Target, a Nudix hydrolase domain-containing protein: MVYRRTDRGLEVFLVHPGGPFWAKQDDGAWSIPKGEFDASEDPLTAARREFTEETGFAVDGDFIPLAPIKQPSGKVVYTWIVGGDYDAALVRSNTFMLKGREYPEIDRAAWFDLAQARRKILRGQLGFLDDLEHLTRESAADRGDSGAPDSNTEPSAGGR

Starting design, a 64-residue minibinder: MSFEFEFQGKTYRARLIPSDDPDINRFLILNEDGTPVVVVEIDAEDNSMSKQTEAFRAALRALQ

Predicted starting complex, target first:
């Protein structure tokens, strides 16, 4: 899950599924960009590859894992948060060919503030938004509260 | 909404049907002539065309 900070607050990058089943649905239809990987691949490496395949964007930075979500089928969704900033109009989805027609896997992308994102996102992914808000609020609080060690604590902490 | 796909050289149709669980999407698979074949349940999270078509084909394969 890619997020950014703006003058007006935190925004998340979501995608909308292509194809005929969801073409007229908006609220509750958006998701984080995700894909599948096999057990032999490093999960983060797979998630970064799938993000690029779905969006055309590369993602890099400080990845923080979120609590996984279990689907009704018993499958488990693993994701990370990472900072990024893309022009959503430049998204370039991979396509699915069917009966001589190309269908994009995603048909649009956008940045949403957290309130908008809660209305747009798949119900099963709401927990990811809660975790993002919690982690970014703690980080903001830490900027104001030094708790900072004195001039040489990182090696001392590591020595304990 | 109705959607055509192929499996083993034969055309089928998939129709989204009502579900009591908002985290599960339900699809009725039909022969080309409209005869019902099987109901497929898919996690709402698996909402991409490729994932859905893969699930439809897997369900048809399991009937063989």
């Amino acid at each position: 899950m890619v997020y950014r900070r703006t003058d007006r607050g935190l925004e998340v990058f979501l995608v909308h599924p292509g194809g005929p089943f969801w073409a007229k649905q908006d609220d509750g239809a958006w998701s984080i960009p995700k894909g599948e990987f096999d057990a032999s691949e490093d999960p983060l490496t797979a998630a970064r590859r799938e993000f690029t395949e779905e969006t055309g964007f590369a993602v890099d930075g400080d990845f923080i894992p979120l609590a996984p979500i279990k689907q009704p089928s018993g499958k488990v969704v693993y994701t990370w948060i990472v900072g990024g900033d893309y022009d959503a109009a430049l998204v370039r989805s991979n396509t699915f060919m069917l009966k001589g027609r190309e269908y994009p896997e995603i048909d649009r992308a956008a940045w949403f503030d957290l309130a908008q994102a809660r209305r747009k996102i798949l119900r099963g992914q709401l927990g990811f938004l809660d975790d993002l808000e919690h982690l970014t609020r703690e980080s903001a609080a830490d900027r104001g509260d030094s708790g900072a060690p004195d001039s040489n604590t990182e090696p001392s902490a590591g020595g304990r | 909404m109705s959607f055509e796909f192929e499996f083993q050289g034969k055309t089928y149709r998939a129709r989204l049907i009502p579900s009591d669980d908002p985290d599960i999407n339900r699809f009725l698979i039909l022969n080309e002539d409209g005869t019902p074949v099987v109901v497929v349940e898919i996690d709402a999270e698996d909402n991409s065309m490729s994932k859905q078509t893969e699930a439809f084909r897997a369900a048809l394969r399991a009937l063989q």

The site included a nonpolar patch formed by target P17, P20, F21, W22, F96 and L98, which the binder met with M1, F3, L16, F27, N47 and M49, among others. A polar region, including target K34, Q71, S73 and K75, faced binder D43, E45 and D46.

Every structure, gain, loss and neutral result here was a computational estimate rather than a measurement. Each step began from the reference, the best design so far, and was compared with it. All substitutions were in the binder.

## Step 1: A14L/D43L/E45F

The predicted binding change for A14L/D43L/E45F was a large decrease, with no reliable pose. Binder D43 had hydrogen-bonded to target S73, and E45 had formed a salt bridge with target K34. Nonpolar side chains can do neither, which may have contributed. The starting design remained the reference.

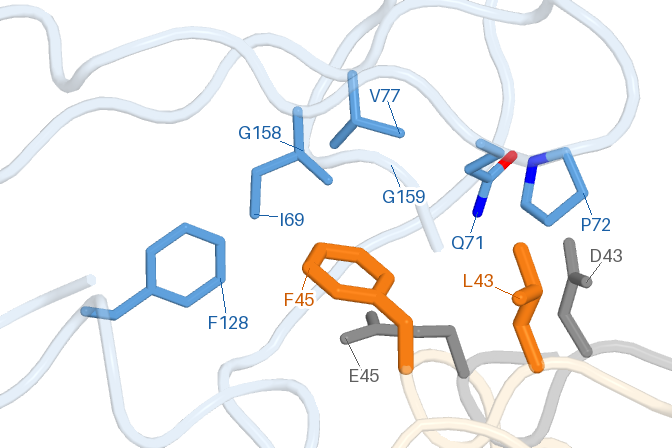
E45F and D43L near target Q71, P72 and V77, with old side chains gray, new ones orange and target residues blue. Throughout, dashed lines are the polar contacts of just the one model drawn; a bond that most other predictions lack is treated as absent in the text.

## Step 2: M1R/N47I/A55K

M1R/N47I/A55K was predicted to be a better binder and became the reference. R1 added a hydrogen bond to the backbone of target F21 and contact with target Q25. I47 kept the contacts with target P17 and W22 and reached target L122, plausibly suiting these nonpolar neighbors better than asparagine. K55 sat near the like charge of target K75. Individual contributions were not separated.

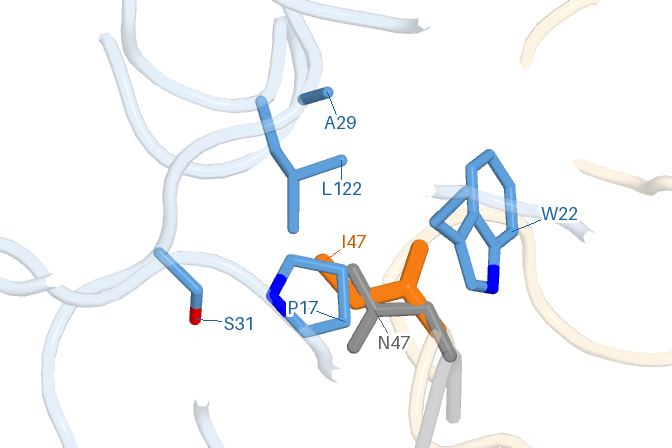
N47I among target P17, W22 and L122.

## Step 3: F3N/S50L/K51R

F3N/S50L/K51R was notable for greatly impairing predicted binding, and was dropped. No dependable complex emerged. Possible causes were the removal of the F3 ring from target F21 and L98, and of the S50 hydroxyl that had bonded to target E105.

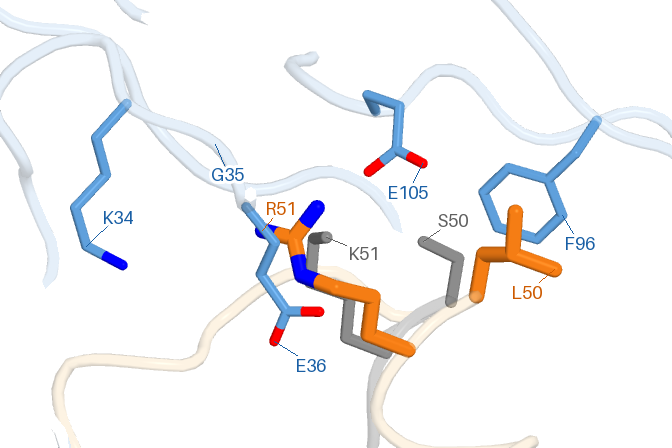
K51R and S50L near target E36, F96 and E105.

## Step 4: I24V/I47V/S50D

According to the prediction, I24V/I47V/S50D made the binder worse at holding the target. Both valines kept the partners of the isoleucines, but D50 replaced a hydrogen bond to target E105 with a nearby like charge. Repulsion seemed the likeliest cause, though the smaller valines may also have mattered. The reference stood.

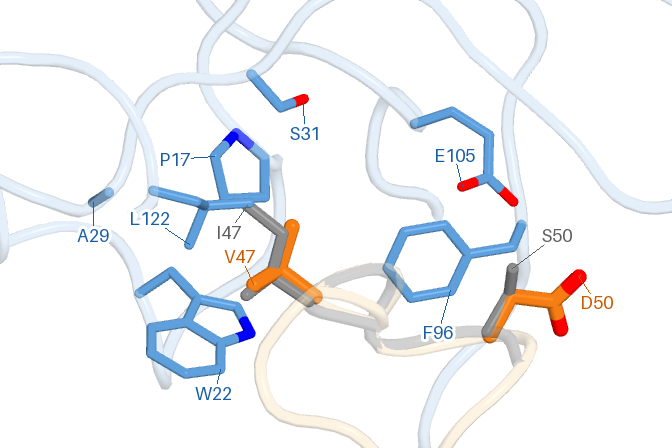
I47V and S50D with target W22, F96, E105 and L122.

## Step 5: I24T/D46R/K51N

The computed effect of I24T/D46R/K51N on binding was strongly negative, and the set was discarded. The binder could not be placed with confidence. Its D46 had formed salt bridges with target K34 and K75, so a positive arginine probably suited that position poorly.

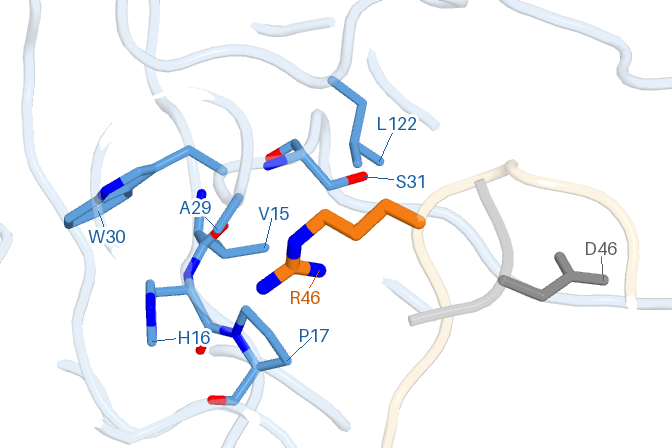
D46R, laid onto the earlier design's pose, near target P17, S31 and L122.

## Step 6: D20E

The D20E variant showed essentially unchanged predicted binding and was not kept. Neither acid made lasting contact with the target from this loop position.

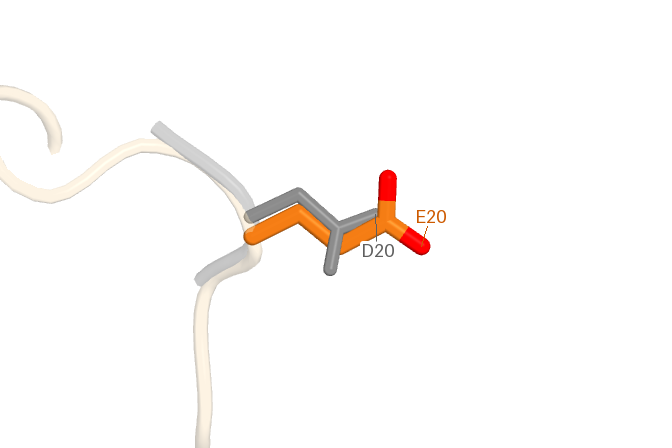
D20E, with no target residue close enough to draw.

## Step 7: F3H/D46E/Q52I

For F3H/D46E/Q52I, the modelled change in binding was a large decrease. E46 kept the salt bridge to target K75, but lost target K34 and lay near the acidic target E36. H3 put a more polar ring against target F21 and L98, and binder R1 lost its hydrogen bond. Together these apparently outweighed any benefit from I52 resting against target W22. None was retained.

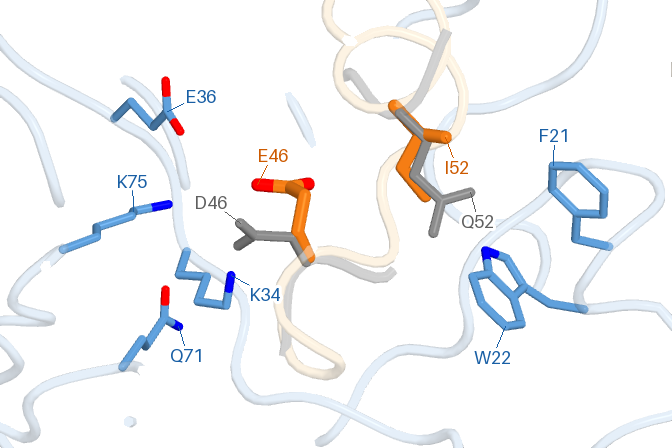
D46E and Q52I with target W22, K34, E36 and K75.

## Step 8: D43E/E45D/M49F

D43E/E45D/M49F was predicted to be a far worse binder, lacked a trustworthy pose and was set aside. M49 had nestled among target G19, P20, F21, W22 and F96, where a rigid ring might not fit. Lengthening D43 could also have disturbed its hydrogen bonds to target S73.

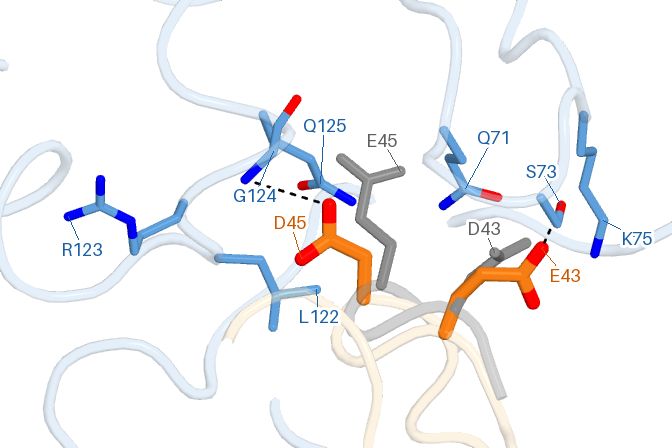
E45D and D43E near target Q71, S73 and Q125.

## Step 9: Q52M

Q52M merited a look because it improved predicted binding. In the binder helix, glutamine had only grazed target W22, whereas methionine lay against both F21 and W22. As the sole substitution it earned the credit, probably because a flexible nonpolar chain covered those rings better. This variant became the reference.

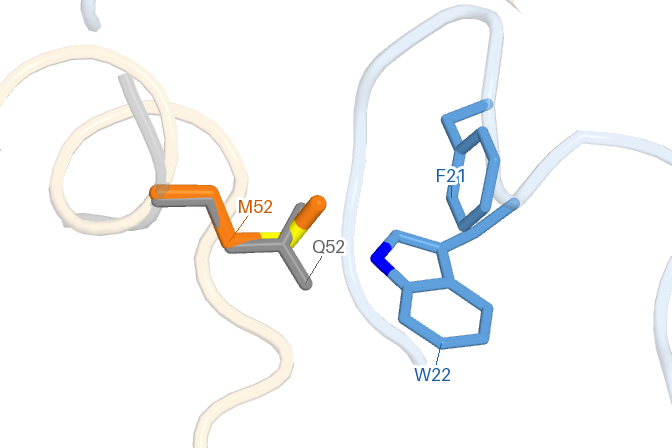
Q52M beside target F21 and W22.

## Step 10: R1M/L16E/I47G

By the prediction, R1M/L16E/I47G left the binder far worse at holding the target. G47 kept the backbone hydrogen bond to target W22 but lost the packing against P17, W22 and L122. E16 scarcely reached target F21, and M1 lacked the arginine's hydrogen bond. Uncovering the nonpolar patch was a likely cause, and the reference stayed.

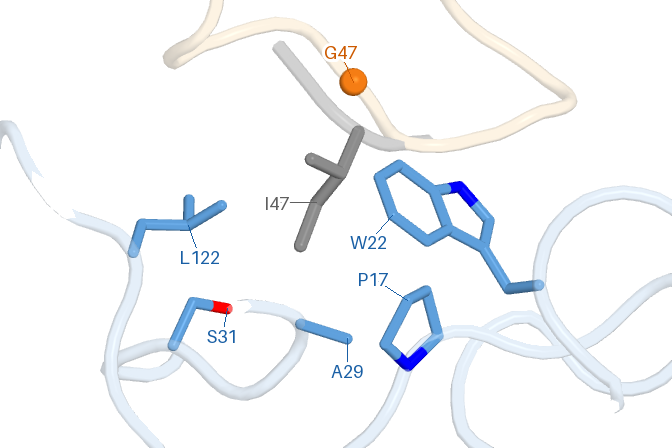
I47G among target P17, W22 and L122.

## Step 11: F5P

The predicted effect of F5P on binding was negative, so it was dropped. F5 had only brushed target L98 and K99, but with proline there, binder F3 lost its packing against target L98. Proline lacks a backbone NH and may have distorted the first strand.

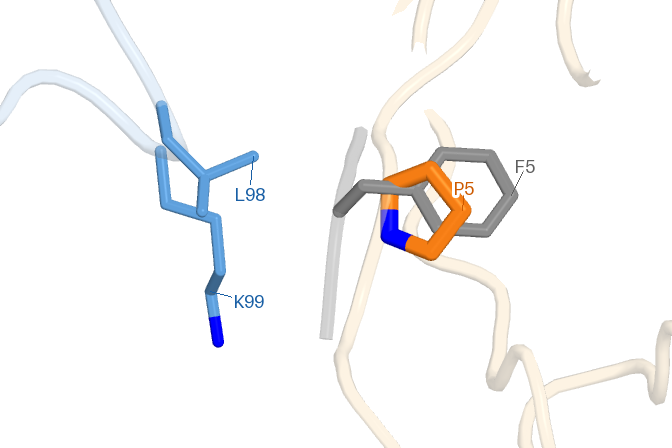
F5P near target L98 and K99.

## Step 12: E45D/T53V/F56M

The E45D/T53V/F56M variant showed better computed binding and became the reference. E45 had by now shifted toward target L122 and G124. D45 regained the salt bridge and backbone hydrogen bond to target K34, and binder I47 gained contact with target S31. V53 hardly met the target, M56 made no stable contact, and binder F3 and M52 lost some packing. The contacts did not establish which substitution helped.

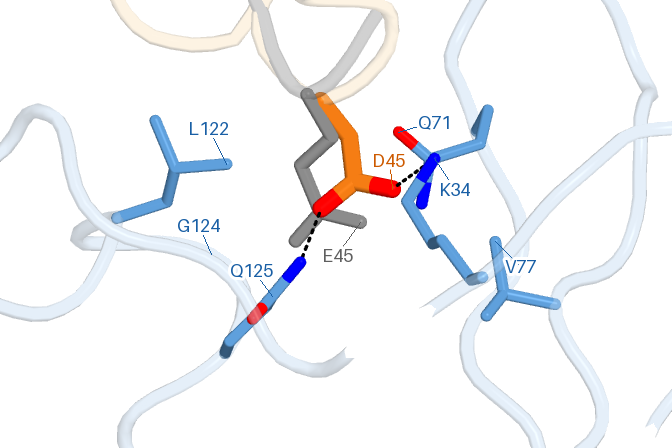
E45D with target K34, Q71 and Q125.

## Step 13: F3L/L16T/V53T

The expected binding change for F3L/L16T/V53T was a decrease. L3 still lay against target F21, but the smaller, more polar T16 barely reached it, while position 53 stayed marginal. Thinner coverage of that target ring was a plausible cause. The set was not kept.

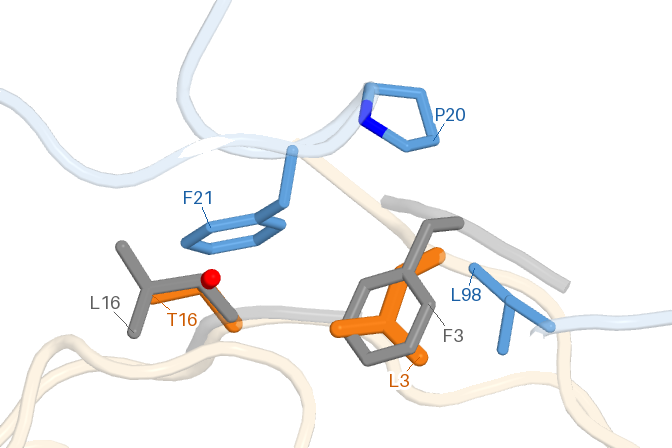
F3L and L16T near target P20, F21 and L98.

## Step 14: D45G

D45G was predicted to be about neutral, and the reference stood. Glycine kept the backbone hydrogen bond to target K34 and lost the salt bridge, while binder D43 and D46 gained hydrogen bonds to target Q71. Either the D45 side chain contributed little or its neighbors compensated.

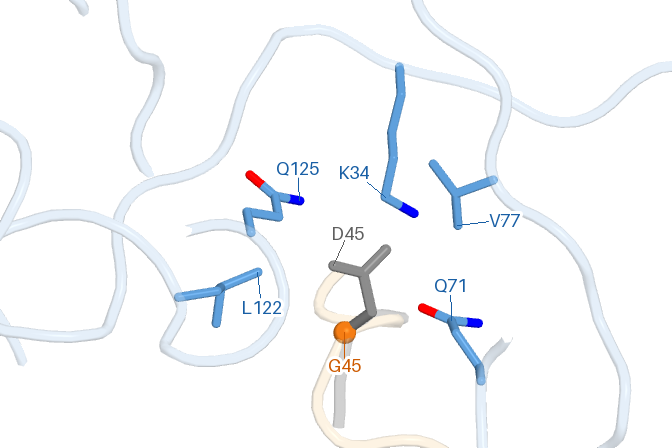
D45G with target K34, Q71 and Q125.

## Step 15: K10R/D33Q/D45Q

K10R/D33Q/D45Q was of interest because it hardly moved predicted binding. Binder positions 10 and 33 had no persistent target contact. Q45 gave up the salt bridge to target K34 but hydrogen-bonded to the backbone of target G124, perhaps an even trade. Nothing was carried forward.

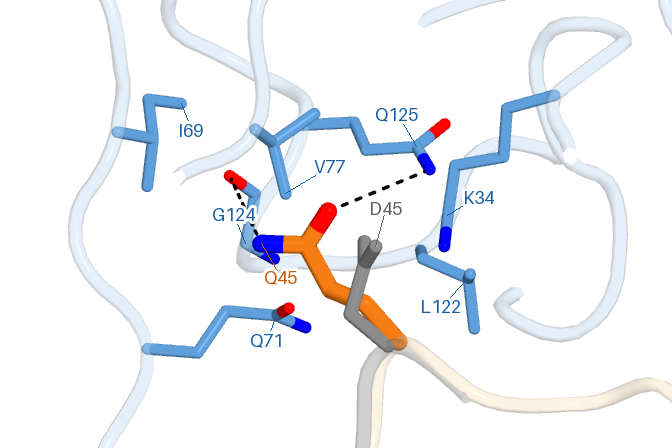
D45Q with target K34, G124 and Q125.

## Step 16: D45Q

According to the prediction, D45Q alone made the binder no better or worse at holding the target, and it was not adopted. Q45 again hydrogen-bonded to target K34, G124 and Q125, supporting the inference that this position did not need a charge.

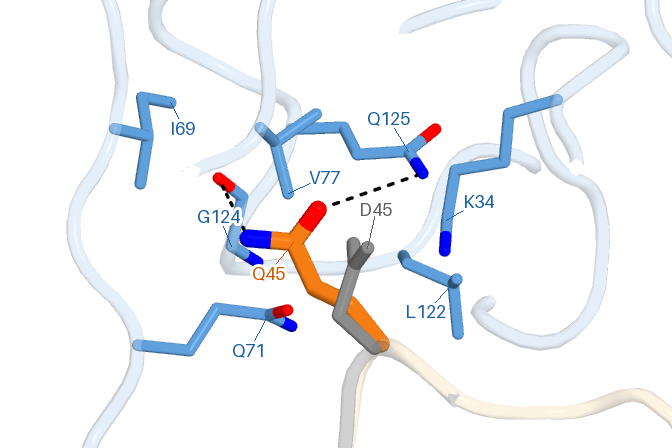
D45Q near target K34, Q71 and G124.

## Step 17: R1M/M49P/K55M

The modelled effect of R1M/M49P/K55M on binding was negative. P49 touched target G18, F96 and E105 but gave up G19, P20, F21 and W22, and M1 lacked the hydrogen bond to target F21. Removing the like charge near target K75 apparently did not make up for these losses. The reference was unchanged.

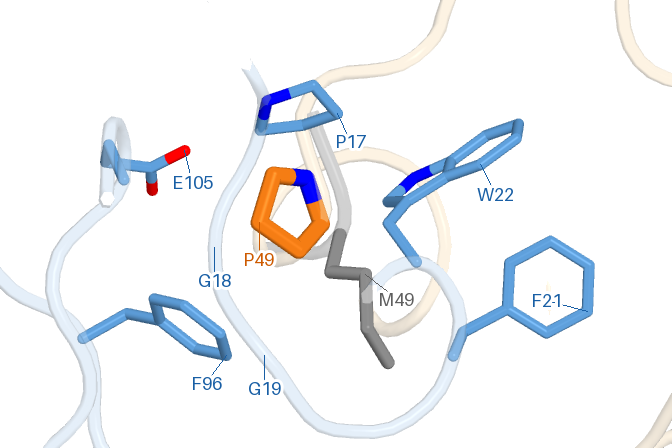
M49P among target G18, F21, W22 and F96.

## Step 18: T11D/D20E/D45Q

The T11D/D20E/D45Q variant showed about the same predicted binding and was not kept. D11 gained a salt bridge to target K99, Q45 lost target K34 while reaching G124, and E20 stayed off the interface. These changes may have been small or may have cancelled.

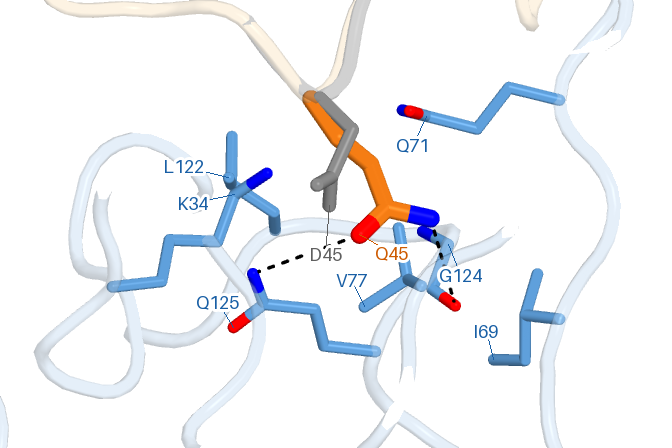
D45Q beside target K34, G124 and Q125.

## Final design

The best design came from step 12: RSFEFEFQGKTYRARLIPSDDPDINRFLILNEDGTPVVVVEIDADDISMSKMVEKMRAALRALQ

It carried M1R/E45D/N47I/Q52M/T53V/A55K/F56M and was predicted to bind far better than the start, with a confidently modelled interface.

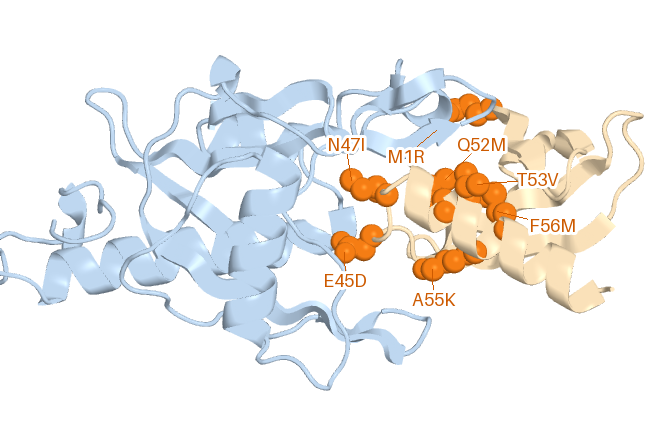
The final complex, with the target pale blue, the binder pale orange and side chains that differ from the start as orange spheres.

## What the target wanted

The predictions favored generous nonpolar coverage of target F21, W22 and their neighbors. Methionine at binder position 52 had the cleanest evidence. Support for an aromatic F3, aliphatic L16 and I47, flexible M49 and hydrogen-bonding R1 came from combined substitutions.

At the polar contacts, the predictions favored keeping short side chains: binder D43 against target S73, binder D46 near target K75, and the binder S50 hydroxyl toward target E105, though none was varied alone. Binder position 45 was permissive, with aspartate, glutamine and glycine about equal.

The poorer predictions suggested avoiding smaller or more polar residues over the nonpolar patch, proline at binder positions 5 or 49, an acid facing target E105, and longer or oppositely charged replacements for binder D46.